A tryptophan on one of the target's helices lay in the midst of this binding site, with a glutamate one turn further along. The target was a contact-dependent growth inhibition system immunity protein from Serratia, possibly a single domain of it, and the binder was a 112-residue nanobody. All structures and binding effects described here were predicted by computation, and none was measured.

Target sequence: MMQEYPLLDNLMGGYFNQDADLISGSTELEGMIDYYLQGASENLLWGLLEEMNNFQIAHAADLDVAFAERYPSESDVSPVKEFLDIFRQRIKAKLA

Starting nanobody: EVQLVESGGGLVQAGGSLRLSCVASGIIKGSHMLAWYRQPPGNERDWVATIGRDRINYADSVKGRFTVSRDNAKNTLYLQMNSLEPEDTATYYCWDYINEIWGQGTLVTVSS

Residues are numbered sequentially along each chain, without an antibody numbering scheme. The tryptophan was target W46 and the glutamate was target E50. The nanobody's CDR1 and CDR3 met W46, its CDR2 reached E42 and E50, and its framework residues Y37, W47 and W102 covered the target's N53, N54 and I57. CDR3 also reached target R88 and K92. A script chose the edits, all in the nanobody, and each variant was compared with the parent sequence, meaning the best design up to that point.

The first variant combined M33A in CDR1 with I98M in CDR3. M33 had packed against target W46 and E50, while I98 had touched W46 and K92 and hydrogen-bonded to K92 through its backbone. The pair was predicted to impair binding severely and was dropped. No reliable complex emerged, so neither edit could be singled out.

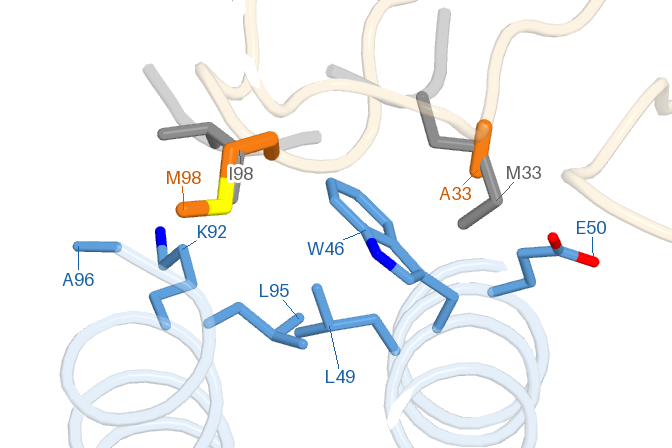
I98M and M33A near target W46, E50 and K92, with old side chains in gray, new ones in orange and target residues in blue. Only one of the repeated predictions is pictured each time, with dashes for its possible hydrogen bonds; the text counts only contacts that most of the models share.

S31K and H32N in CDR1 came together with R55Y in CDR2. S31 and H32 had only grazed target W46, and R55 had formed a salt bridge with E50. The modelled interaction got stronger, and all three edits entered the parent sequence. K31 still grazed W46 and N32 had no lasting contact, but Y55 lay against W46 and G47 and hydrogen-bonded to E50. Glycine leaves room on a helix surface for a flat ring, so the tyrosine was a plausible source of the gain, though it was not tested alone.

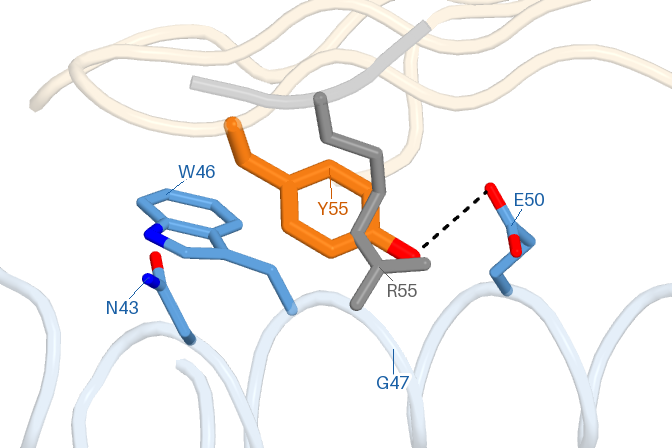
R55Y beside target N43, W46, G47 and E50.

The next variant carried M33F, Y55F and Y97D. M33 had rested on target W46, Y55 on W46, G47 and E50, and Y97 of CDR3 on L49, E50 and N53. It was far inferior by the score and was discarded. The model found no dependable binding mode. Possible causes included crowding at position 33, the loss of the Y55 hydroxyl and a new negative charge beside target E50.

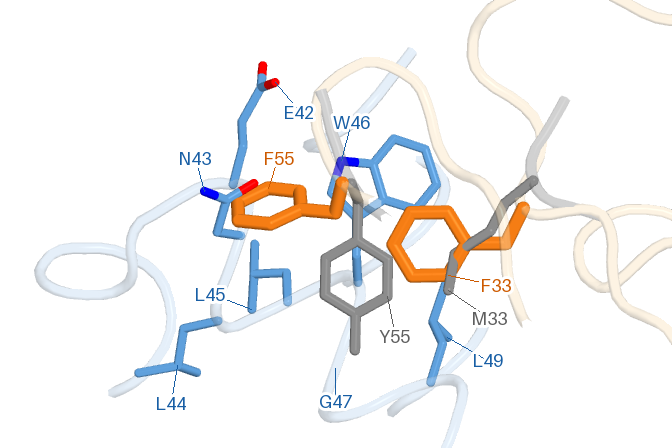
Y55F and M33F laid onto the earlier design's pose, near target N43, W46 and G47.

W95E replaced a CDR3 tryptophan that had packed against target N53. The predicted effect was strongly negative, and W95 stayed. The nanobody could no longer be placed with confidence. A broad ring had given way to a charge that is costly to bury, which may have disturbed both the interface and the base of the loop.

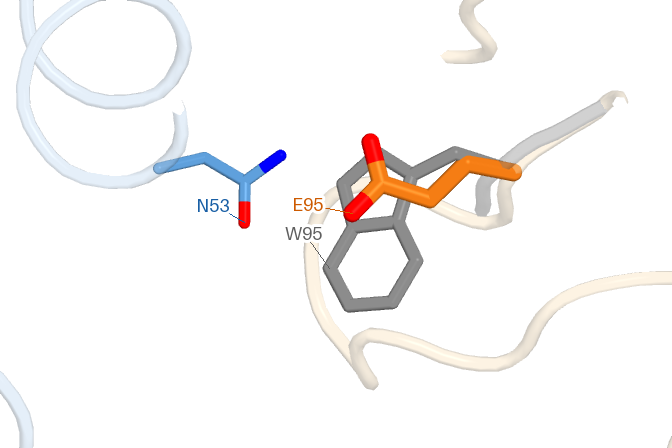
W95E laid onto the earlier design's pose, next to target N53.

Y97F removed the hydroxyl from the ring that touched target L49, E50 and N53. Predicted binding was essentially unchanged, and the parent sequence kept its tyrosine. F97 still packed on L49 and E50 but left N53, while nanobody K31 picked up a contact with target E42. The hydroxyl appeared to contribute little.

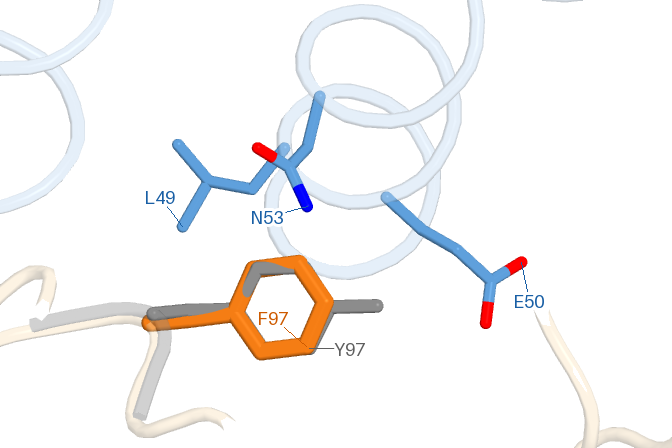
Y97F among target L49, E50 and N53.

N57R in CDR2 was paired with I98M. N57 had hydrogen-bonded to target E50, and I98 had met K92 through both side chain and backbone. This variant was superior by the score and became the parent sequence. R57 made a salt bridge with E50, restoring the kind of pairing that R55 had once supplied. M98 kept the K92 contacts and also reached W46 and A96, although Y55 lost its packing on E50 and Y97 its packing on N53. Either the charge pair or the longer, flexible methionine could have accounted for the gain.

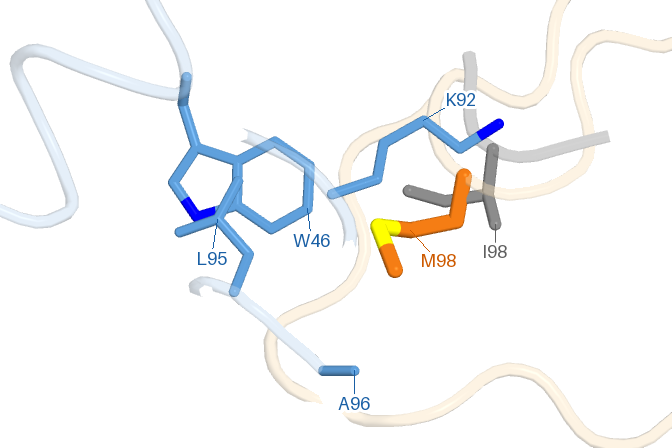
I98M with target W46, K92, L95 and A96.

W95T and M98Y both altered CDR3, where W95 had leaned on target N53 and M98 on W46, K92 and A96. The modelled interaction got weaker, and neither edit was kept. Y98 packed on W46, K92 and L95 and added a hydrogen bond to the K92 backbone, but T95 made no consistent contact. Nanobody Y37 and W47 also lost contacts with target N53, N54 and E50. This suggested a loosening on the framework side once the large ring was gone, though the edits were not separated.

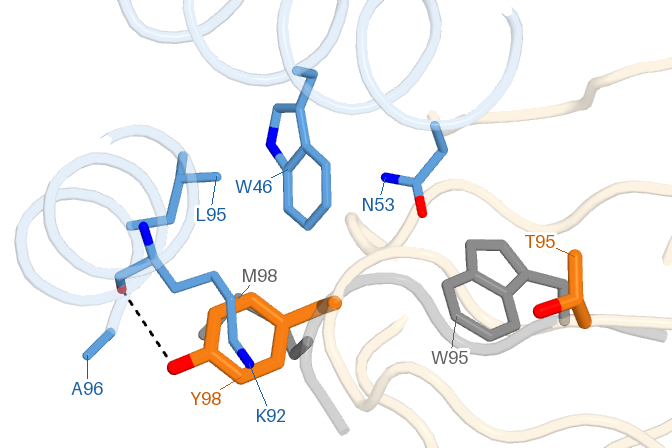
M98Y and W95T with target W46, N53, K92, L95 and A96.

Another variant brought together N32V, T50K and Y55H. N32 had brushed target W46, T50 in CDR2 had hydrogen-bonded to E50, and Y55 had covered N43, W46 and G47 while also bonding to E50. These edits were predicted to impair binding greatly and were set aside. No convincing pose remained. Lysine would complement E50 in charge but may have been too long for the threonine's place, and histidine offered less surface than tyrosine.

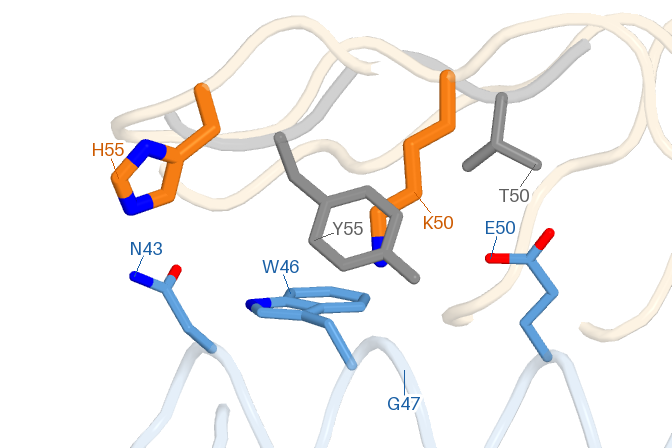
Y55H and T50K near target N43, W46, G47 and E50.

N32I, M33Y and W95Q followed. N32 had been in faint contact with target W46, M33 had packed on it, and W95 had packed on N53. By the score the result was much inferior, and the parent sequence stood. The complex was too uncertain to interpret. Losing W95 had accompanied earlier declines, but a bulky ring at position 33 could also have contributed.

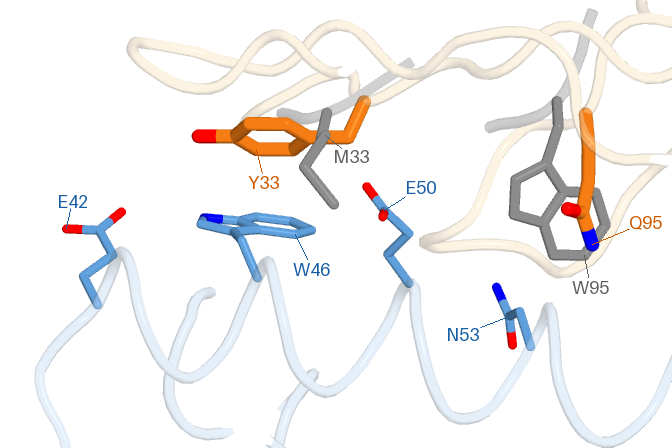
M33Y and W95Q near target E42, W46, E50 and N53.

Y97H changed only the ring lying on target L49 and E50. It had a large negative predicted effect and was rejected. H97 touched E50 and N53 but no longer L49, and nanobody M98 slipped off target A96. Since phenylalanine had been tolerated, the smaller, more polar ring probably covered the leucine too poorly.

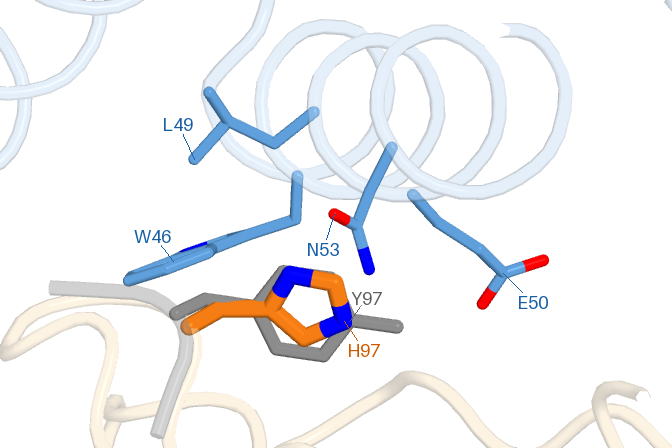
Y97H with target W46, L49, E50 and N53.

Y97R was then combined with M98L. Y97 had contacted target L49 and E50, and M98 had contacted W46, K92 and A96. The modelled interaction became much weaker, so both edits were dropped. With no trustworthy pose, the loss of the ring could not be distinguished from the introduction of a branched side chain next to it.

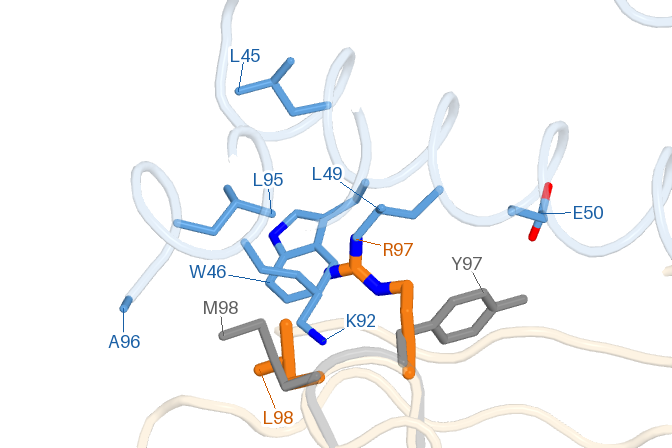
Y97R and M98L laid onto the earlier design's pose, near target W46, L49, E50 and K92.

Y97R was also tried alone, again removing the ring from target L49 and E50. It was predicted to impair binding heavily and was not retained. Once more the placement was unreliable, so the arginine was sufficient for such a loss without M98L. Despite the nearby glutamate, this position seemed to need a nonpolar face more than a positive charge.

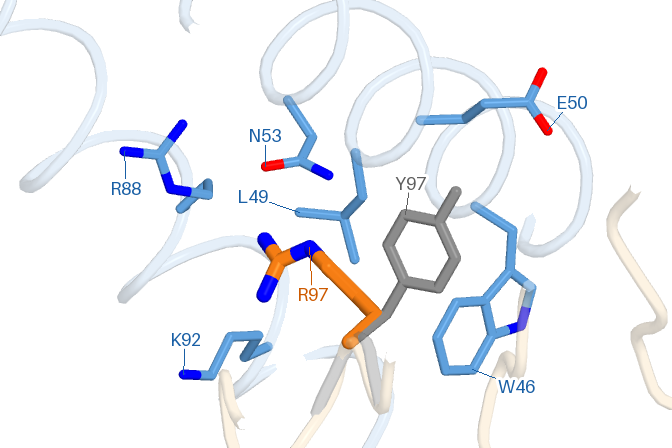
Y97R laid onto the earlier design's pose, near target W46, L49, E50 and N53.

In the next variant, N32K replaced the asparagine that skimmed target W46, and Y97I replaced the tyrosine on L49 and E50. The predicted effect was sharply negative, and the parent sequence was left as it was. No credible complex was obtained. A branched isoleucine may not have substituted for a flat ring, although the lysine could have shared the blame.

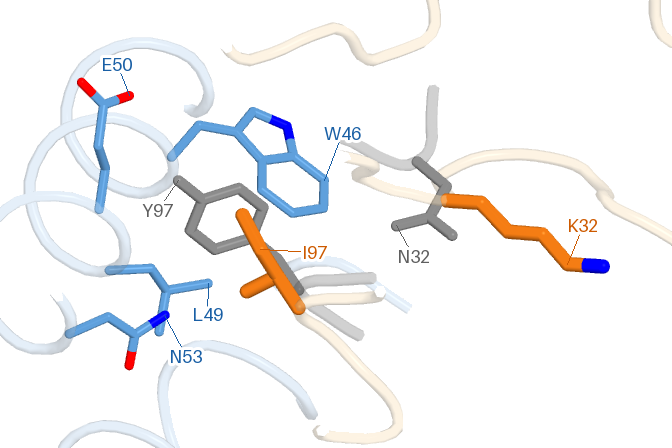
Y97I and N32K near target W46, L49, E50 and N53.

R57G and E100Q each removed a charge. R57 had formed a salt bridge with target E50, and E100 of CDR3 one with target K92. The variant ranked far below its parent by the score and was abandoned. The model could not settle on a pose, consistent with these charge pairs helping to orient the nanobody, though their separate shares were unknown.

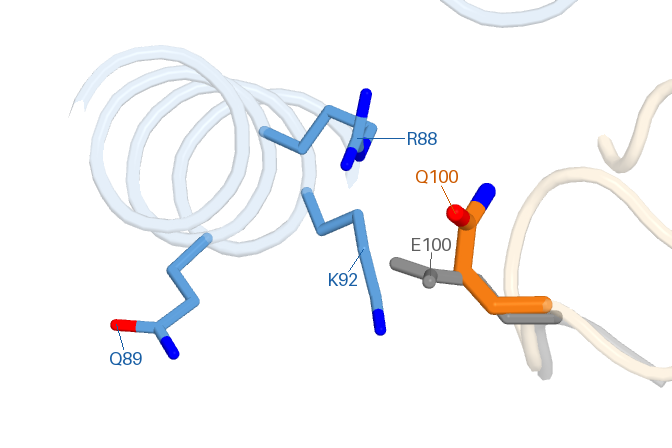
E100Q near target R88, Q89 and K92.

M33I and T50L altered the methionine on target W46 and the threonine bonded to target E50. Together they weakened the modelled interaction drastically, and neither was carried forward. The binding mode became uncertain. Leucine could not hydrogen-bond to the glutamate, and a branched isoleucine may have fitted poorly beside the tryptophan.

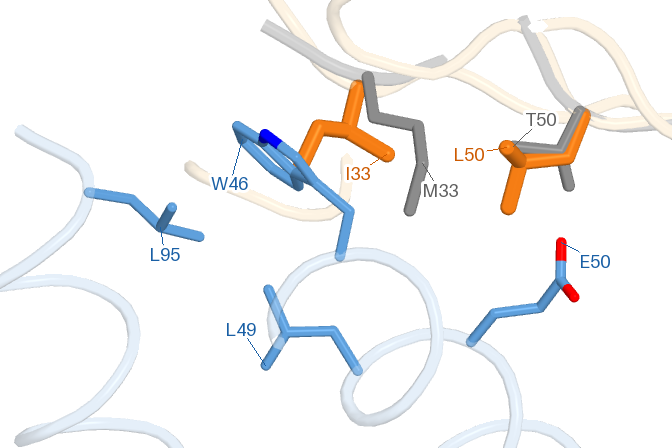
M33I and T50L laid onto the earlier design's pose, near target W46, L49 and E50.

D54Y changed a CDR2 aspartate that made only glancing contact with target N43. The edit was predicted to impair binding by a wide margin, and D54 was kept. Y54 had no persistent contact with the target, so the contacts did not explain the size of the loss. The aspartate may have helped to shape the CDR2 turn.

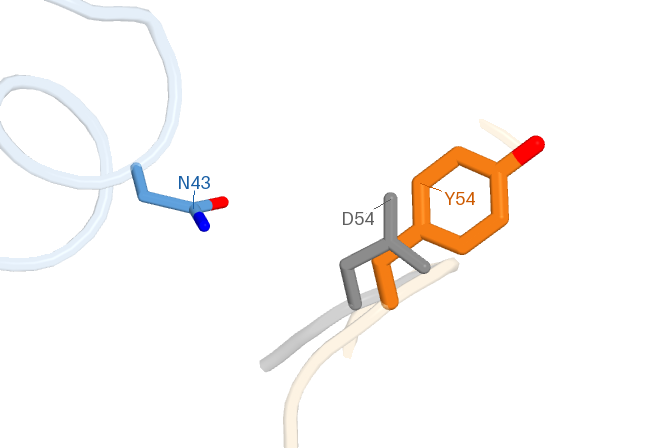
D54Y beside target N43.

E100Y replaced the glutamate paired with target K92. The result was greatly inferior by the score and was not adopted. Y100 packed on R88, but the salt bridge was gone and nanobody M98 lost touch with target A96. Nanobody Y97 regained contact with target N53. An aromatic ring was apparently a poor exchange for a negative charge at this basic patch.

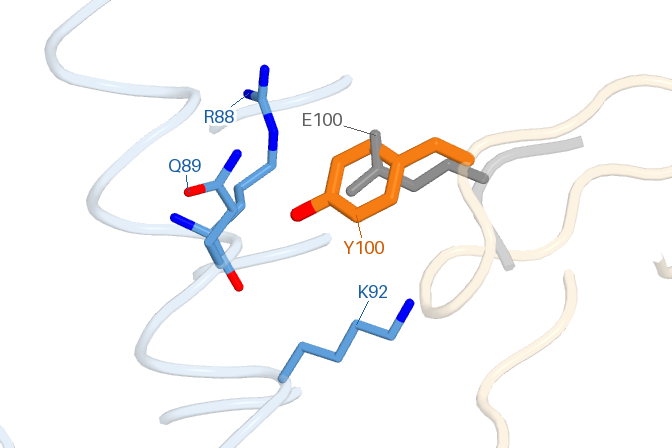
E100Y with target R88, Q89 and K92.

M33A, this time alone, shortened the side chain resting on target W46. Its predicted effect was positive, and it joined the parent sequence. A33 still touched W46, nanobody N32 and Y97 now packed on that ring too, and the backbone of D54 hydrogen-bonded to target N43. The smaller residue probably let the loops settle closer. M33A and I98M had been strongly unfavorable together in the starting nanobody, yet both now belonged to an improved design, so their effect seemed to depend on the edits at positions 31, 32, 55 and 57.

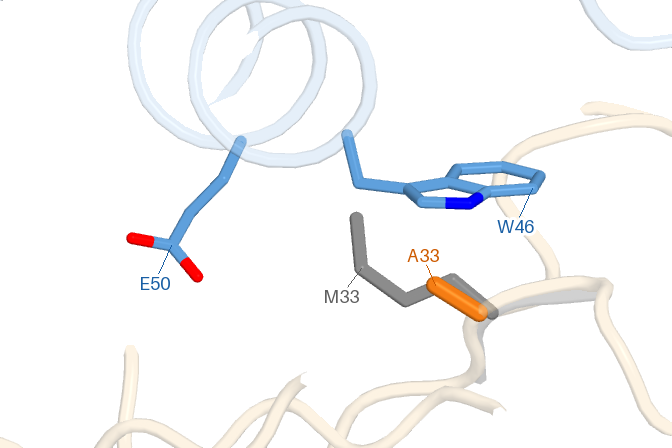
M33A next to target W46 and E50.

Y97F was revisited in this parent sequence, where Y97 packed on target W46, L49 and E50. The modelled interaction stayed about level, and tyrosine was retained. F97 preserved those contacts, while nanobody M98 lost one with target L95. Again the ring seemed to matter more than its hydroxyl.

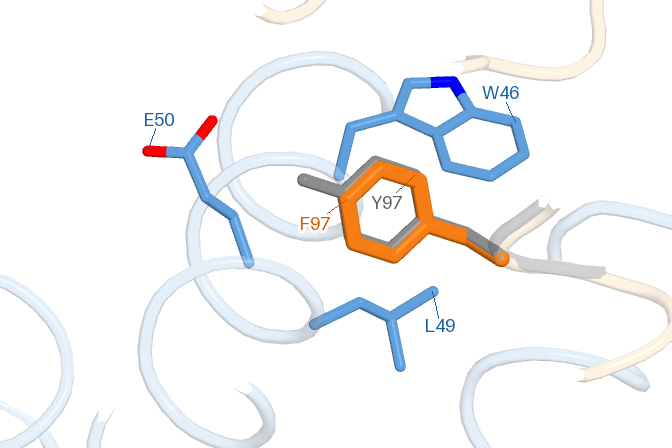
Y97F against target W46, L49 and E50.

The best design overall was the M33A variant, carrying S31K, H32N, M33A, R55Y, N57R and I98M. It was far superior to the starting nanobody by the score, and its interface was predicted with confidence.

Final nanobody: EVQLVESGGGLVQAGGSLRLSCVASGIIKGKNALAWYRQPPGNERDWVATIGRDYIRYADSVKGRFTVSRDNAKNTLYLQMNSLEPEDTATYYCWDYMNEIWGQGTLVTVSS

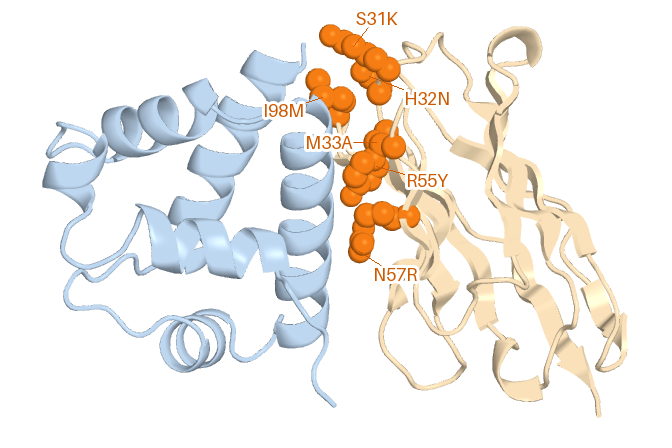
The whole final complex, with the target in pale blue, the nanobody in pale orange and side chains that differ from the start as orange spheres.

The predictions favored a binder that closely surrounded target W46, using a small residue at position 33, a flat ring at 55 and a flexible nonpolar chain at 98. Position 97 called for tyrosine or phenylalanine over target L49, and position 95 for tryptophan against N53. Target E50 was met by the hydrogen bond of T50 and the positive charge of R57, while the negative E100 answered target R88 and K92. Support for the choices at 50, 55, 57 and 98 came only from combined edits. Nanobody R53, paired with target E42, and the framework aromatics on N53, N54 and I57 completed the interface but were never varied.

The predictions argued against charged or small polar residues at nanobody positions 95 and 97, against trading away the charge at 100, and against tyrosine at 54, however slight the aspartate's contact looked. Bulky or branched residues at 33 and replacements for T50 were also disfavored, with less certainty because they always came with other edits.